How a PepSY-like domain responds to an antibody, one replacement at a time

The target is a PepSY-like domain-containing protein from the bacterium Niabella. The surface the binder covers is a mixed one: part of a helix, the edges of several strands, and the loops between them. Greasy patches sit close to acidic side chains, so both oily contact and positive charge have something to work with. The binder is an antibody Fv, with one heavy-chain and one light-chain variable domain. Every structure and every verdict here is computed; nothing has been measured at the bench.

Target sequence: MKTITIIFMFLFAGNNIHAQEVQPKNVPSIIINALQLKFPKAGDVVWELEKGLYKAEFEIGRLEYEVWLDYSGKVKRWKQDFDKEQLPDAVKLSIRKSFDGFVPSSVERLQEGRSVFYKMRLTKSKEKHKVLFTENGKLLSDQVL

Starting binder: VH: QVQLVQSGAEVKKPGSSVKVSCKASGYLFTLSHSHWVRQAPGQGLEWMGWIFAKNGKTQYNEKFKGRVTITADKSTSTAYMELSSLRSEDTAVYYCARFPIKTGYWGQGTTVTVSS VL: DIQMTQSPSSLSASVGDRVTITCKASQNIKNKLAWYQQKPGKAPKSLISSANKLQSGVPSRFSGSGSGTDFTLTISSLQPEDFATYFCQQKYSSPRTFGQGTKVEIK

Residues are counted straight along each chain, not by an antibody numbering scheme. In the starting model, heavy-chain L28, L31 and H33 in CDR-H1 meet target I32, Q36 and D44. In CDR-H3, heavy-chain P100 packs on target D44 and V46, while I101 lies against E57, E59 and E64. On the other side, light-chain K32 pairs its charge with target E64 and D81, and light-chain R96 does the same with E59. This is the first template. Each design below changes the current template, and a replacement is carried forward only when the prediction improves.

1. Suppose heavy-chain H33->T in CDR-H1 and K54->N in CDR-H2 go in together. Should we worry that they wreck binding? Yes, binding is predicted to be far worse, and the template stays. In the template, H33 packs on target D44 and hydrogen-bonds to it, through its backbone as well, while K54 only grazes Q36. With both replacements, the model no longer settles on a believable way to dock. Threonine is smaller than histidine and has no ring, so it may hold D44 less well, but the pair can't be separated here.

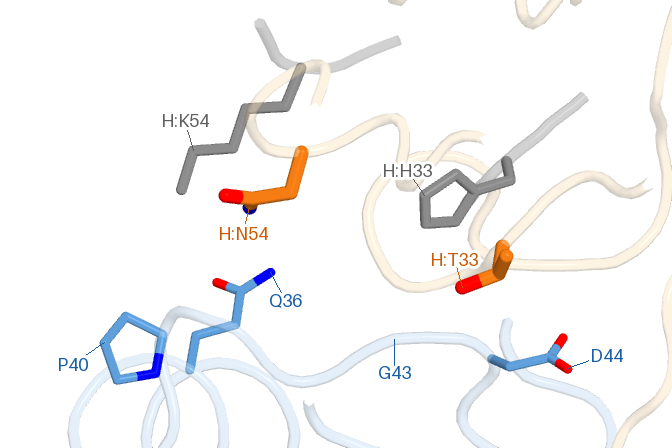
Heavy-chain H33->T and K54->N, old side chains in gray and new ones in orange, with target Q36, P40, G43 and D44 in blue. The close-ups each come from a single predicted structure, whose polar contacts are dashed; the discussion ignores those that don't recur across predictions.

2. Would ordering a design with heavy-chain Y27->F, F52->Q and Y105->Q plus light-chain K32->Y give a better binder than the template? No, a much worse one is expected, so none of the four is kept. Heavy-chain Y27 and F52 make only light contact with target P24 and G43, and Y105 hydrogen-bonds to E21. Light-chain K32, in CDR-L1, does more: it packs on target E64 and forms salt bridges with E64 and D81. The docked arrangement is lost in the model. Tyrosine carries no positive charge to offer those acids, which is a plausible part of the trouble, though four changes share the blame.

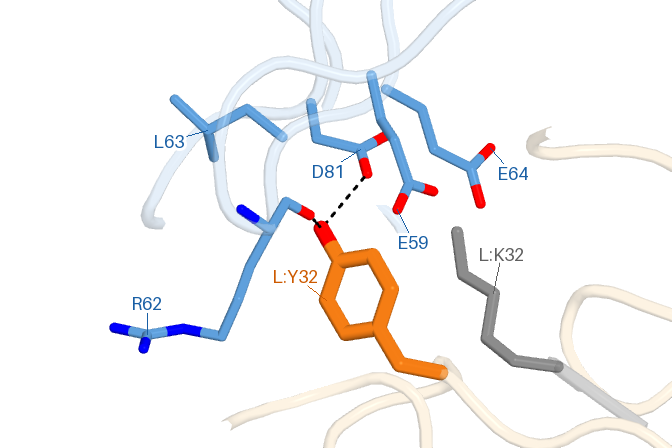
Light-chain K32->Y, with target E59, R62, L63, E64 and D81.

3. Is binding gained or reduced with heavy-chain L28->F alone, in CDR-H1? Gained, by the prediction, and F28 joins the template. The old leucine packs on target I32. The phenylalanine reaches further, packing on P24, V27, I32 and W47, and heavy-chain R98 picks up a salt bridge with target E21. A larger aromatic side chain probably suits this greasy patch because it can cover more of it.

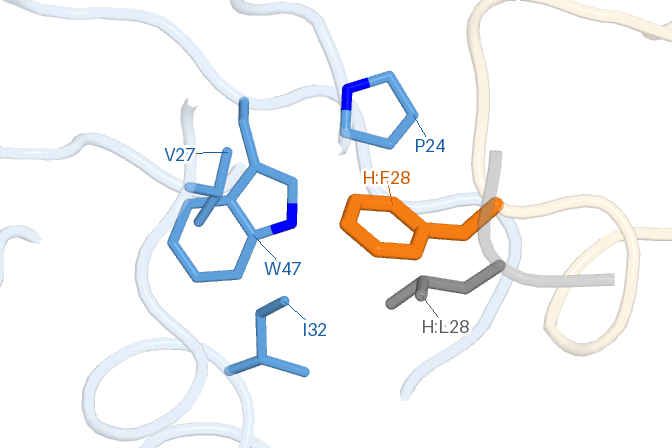
Heavy-chain L28->F, with target P24, V27, I32 and W47.

4. Would heavy-chain H33->Y, this time a single replacement, disrupt binding to the target? Yes, the model ranks it worse, though it still docks, and H33 stays in the template. Tyrosine packs on target G43 and D44, but both of histidine's hydrogen bonds to D44 disappear. Heavy-chain F28 also loses its contact with W47. There are gains: L31 packs on Q36, and R98 forms a salt bridge with D44. The likeliest reason for the decline is that these don't make up for the lost hydrogen bonds.

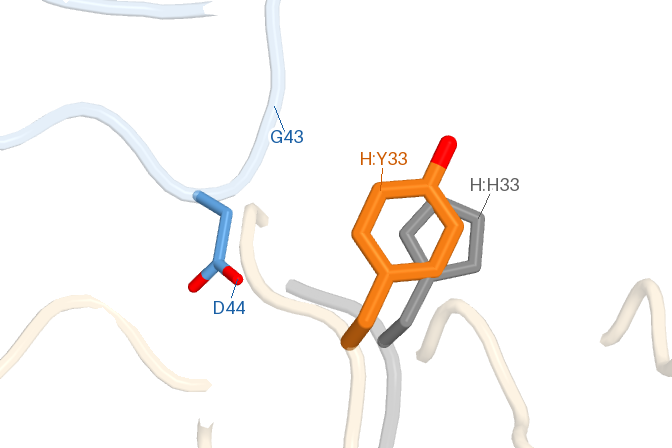
Heavy-chain H33->Y, with target G43 and D44.

5. Does the heavy-chain S32->R variant lose affinity for the target? Yes, a large loss is predicted, and S32 remains. This serine sits in CDR-H1 with only slight contact to target D44. An arginine might look attractive beside an acid, yet the model finds no dependable docking for it. Charge alone would favor the change, so the more likely problem is size: arginine is far bulkier than serine.

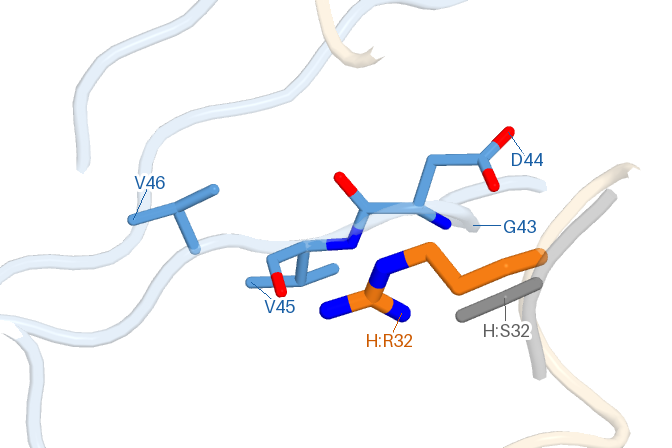
Heavy-chain S32->R, the variant laid onto the earlier design's pose, with target G43, D44, V45 and V46.

6. Would a variant with heavy-chain S32->N, P100->F and I101->P plus light-chain S56->I be a stronger or a weaker candidate? Much weaker, it seems, and the template is unchanged. Before the change, heavy-chain P100 packs on target V46, I101 packs on F58, E59 and E64, and light-chain S56 in CDR-L2 rests on H18. Afterward, the prediction offers no trustworthy interface at all. Proline is rigid, so placing one at 101 may upset the CDR-H3 loop, but nothing here singles out one of the four.

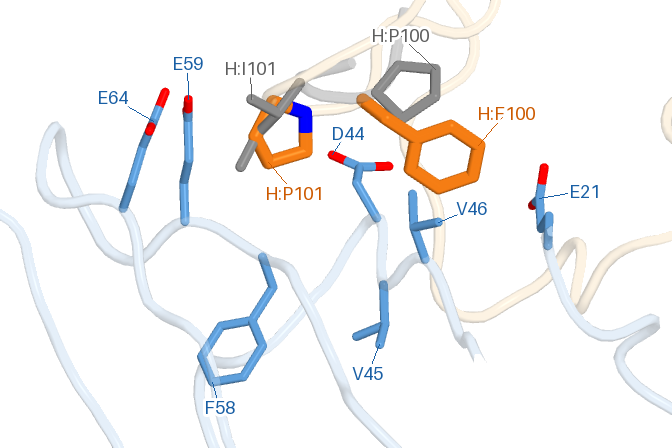
Heavy-chain I101->P and P100->F, with target E21, D44, V45, V46, F58, E59 and E64.

7. Now take heavy-chain P100->T in CDR-H3 with light-chain S94->N in CDR-L3. Is there cause to fear for binding? No, the pair is predicted to enhance it, and both enter the template. T100 still packs on target V46, and light-chain N94, like the serine before it, has no lasting contact. The visible differences are next door. Heavy-chain K102 leaves E57 and its uneasy closeness to target K55, then packs on V46 and forms a salt bridge with E48. L31 gains packing on Q36, while I101 gives up E64. Relief from the clash of like charges may help, but the two replacements arrive together.

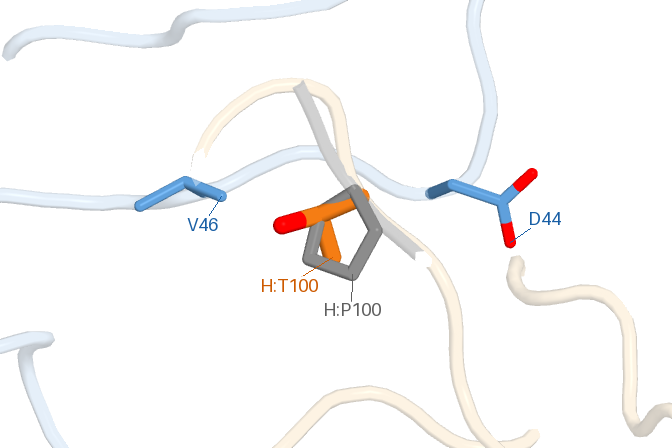
Heavy-chain P100->T, with target D44 and V46.

8. Would ordering heavy-chain K57->V, in CDR-H2, buy a better binder than the template? No, an equivalent one is expected, so K57 stays for now. Neither the lysine nor the valine has a lasting contact with the target. The one recorded change is elsewhere: heavy-chain I101 packs on E64 again. A position this far from the target probably has little direct say in binding.

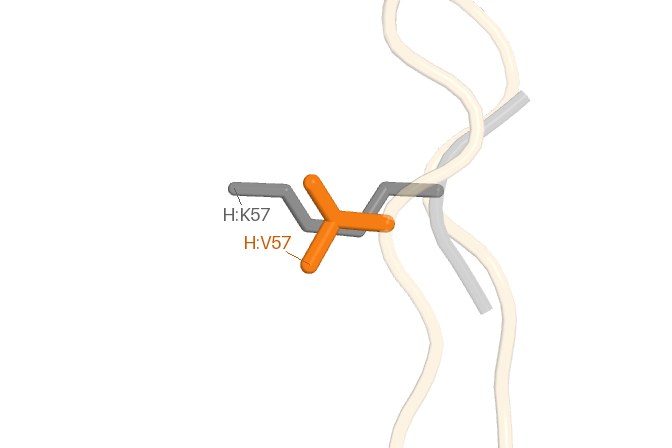
Heavy-chain K57->V, where no target residue is close enough to be drawn.

9. Is binding gained or reduced when heavy-chain H33->N, K54->Q and I101->V are combined with light-chain L54->T? Reduced, and heavily, according to the prediction, so all four are dropped. The surprise is how much survives. N33 keeps the packing and hydrogen bonds to target D44, and V101 still packs on E57, F58 and E59. Heavy-chain K102 even regains E57. The losses are small: L31 no longer packs on Q36, and Q54 gives up lysine's faint touch on the same residue. These contacts don't explain so large a drop.

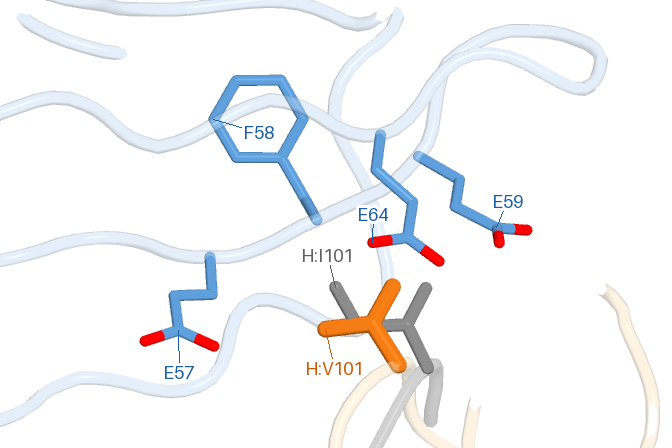
Heavy-chain I101->V, with target E57, F58, E59 and E64.

10. Would heavy-chain S32->T, R98->K and Y105->R, together with light-chain S93->T, disrupt binding? No, binding looks undisturbed in the model, but with no improvement the template stands. Heavy-chain R98 loses a salt bridge with target E21 and a hydrogen bond to the backbone of V45, and neither K98 nor R105 finds a steady partner. Meanwhile light-chain T93 hydrogen-bonds to R62, heavy-chain K54 does so to Q36, Y27 packs on P24, and T100 packs on D44. F28 and I101 each lose one contact, with W47 and F58. The gains and losses may simply offset each other.

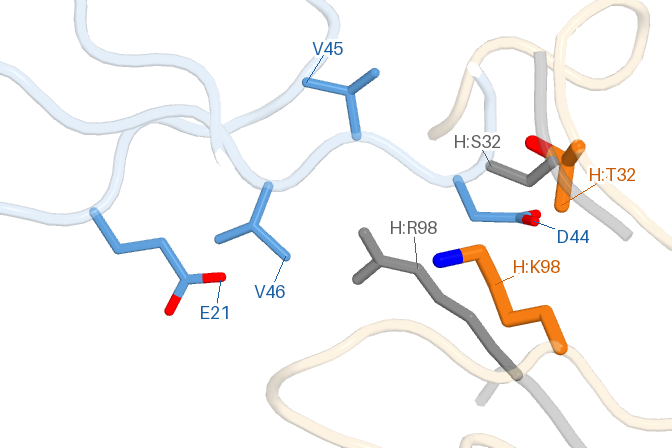
Heavy-chain R98->K and S32->T, with target E21, D44, V45 and V46.

11. Does a variant with heavy-chain H33->Y, K57->V and F99->Y plus light-chain P95->L lose affinity for the target? No, it is predicted to gain affinity, and all four replacements become part of the template. The binder shifts its pose. Heavy-chain Y33 now packs on target G43, and its side chain hydrogen-bonds to the backbone of K41, while its own backbone bonds to D44. Nearby, F52 packs on K41, and K54 hydrogen-bonds to Q36 and to the backbone of P40. The price is F28's packing on V27 and W47 and R98's salt bridge with E21. Y99 still only skims D44; V57 and L95 touch nothing steadily. The new polar contacts around Y33 may explain the gain, though the four changes aren't tested apart in this setting.

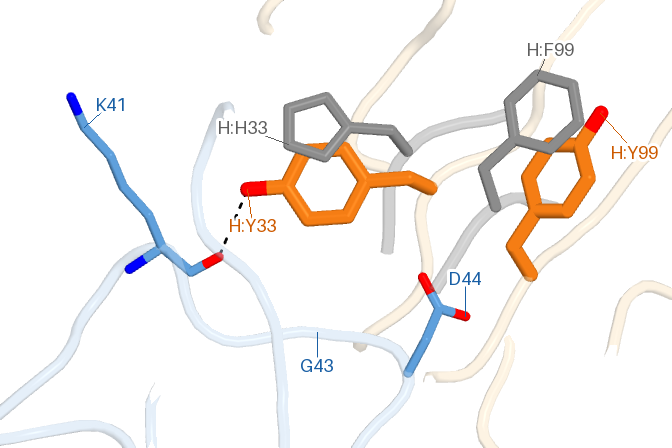
Heavy-chain H33->Y and F99->Y, the old binder laid onto the new pose, with target K41, G43 and D44.

12. Would heavy-chain I101->D be a stronger or a weaker candidate? Far weaker, by the prediction, and I101 stays. The isoleucine, in CDR-H3, packs on target V46, E57, F58 and E59. Aspartate loses all of that packing and ends up near E57, with negative charge facing negative charge. That repulsion, along with the lost greasy contact, is a likely cause.

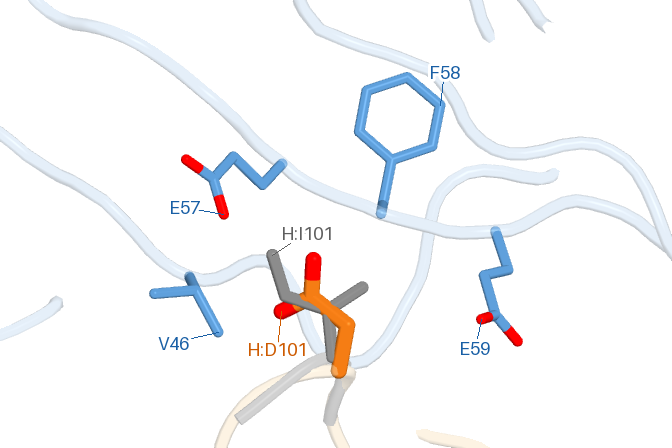
Heavy-chain I101->D, with target V46, E57, F58 and E59.

13. What about heavy-chain S32->N by itself: could so modest a replacement wreck binding? Yes, binding is predicted to worsen greatly, and the serine is kept. Yet N32 looks busier than S32, packing on target D44 and hydrogen-bonding to the backbone of V45. The pose moves, however. Y33 trades its bond to the backbone of K41 and its packing on G43 for packing on D44, and F52 slides from K41 to G43. Upsetting these neighbors may cost more than N32 brings, though the contacts alone don't account for the size of the fall.

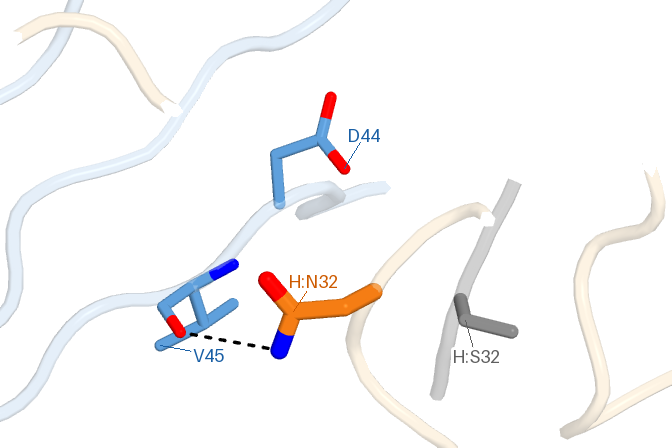
Heavy-chain S32->N, with target D44 and V45.

14. Would ordering heavy-chain F28->V improve on the template? No, the prediction calls it equivalent, so F28 remains. In the current pose, F28 packs on target P24 and I32, while V28 merely brushes P24. Valine is smaller but still greasy, which may be enough here; why the lost packing carries no visible cost is unclear.

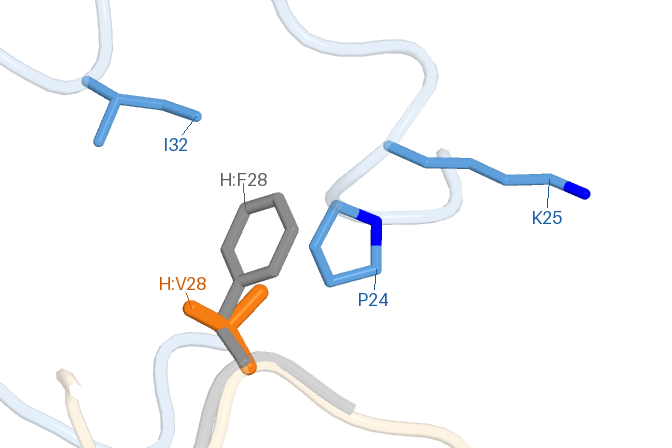
Heavy-chain F28->V, with target P24, K25 and I32.

The best design is therefore the template formed in design 11. It carries heavy-chain L28->F, H33->Y, K57->V, F99->Y and P100->T, and light-chain S94->N and P95->L. It is predicted to bind far better than the starting binder.

Final binder: VH: QVQLVQSGAEVKKPGSSVKVSCKASGYFFTLSYSHWVRQAPGQGLEWMGWIFAKNGVTQYNEKFKGRVTITADKSTSTAYMELSSLRSEDTAVYYCARYTIKTGYWGQGTTVTVSS VL: DIQMTQSPSSLSASVGDRVTITCKASQNIKNKLAWYQQKPGKAPKSLISSANKLQSGVPSRFSGSGSGTDFTLTISSLQPEDFATYFCQQKYSNLRTFGQGTKVEIK

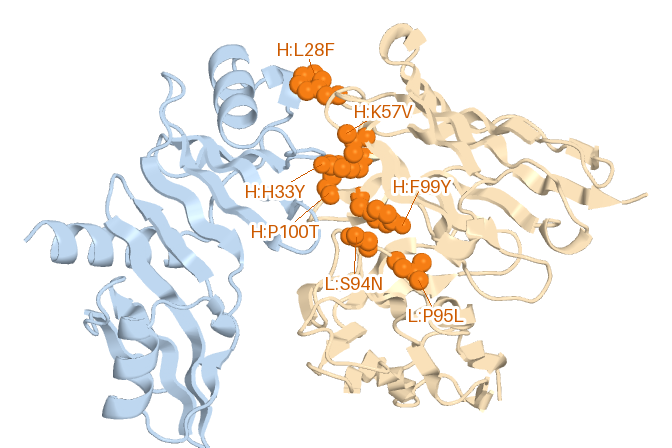
The whole final complex, target in pale blue and binder in pale orange, with the side chains that differ from the start as orange spheres.

So what does this target want from a binder? The predictions favor a greasy side chain at heavy-chain 28, facing P24 and I32. Phenylalanine beats leucine in the first setting, but valine matches it in the last.

Heavy-chain 32 seems to need something small. Arginine and asparagine each fail alone, while threonine is tolerated within a group. Extra contacts there are no guarantee of better binding.

Heavy-chain 33 works against D44 and its loop, and its best residue depends on the surroundings. Tyrosine hurts alone in the early template but belongs to a winning group later, when it also reaches K41. Threonine and asparagine appear only in failing groups.

Heavy-chain 101 favors isoleucine against V46, E57, F58 and E59. Aspartate is clearly disfavored; proline and valine fail only in company, so their own effects remain open. At heavy-chain 100, threonine is part of a gain, but its share is unproven.

Positive charge suits the acidic areas: heavy-chain K102 pairs with E48, and light-chain K30, K32 and K53 pair with D83, D81 and E64. Keeping these lysines is sensible, though only K32 is ever replaced, and then alongside three other changes. Heavy-chain K54 also looks worth keeping for its bonds to Q36 and P40. Above all, the predictions advise against putting negative charge beside E57 or bulk at heavy-chain 32.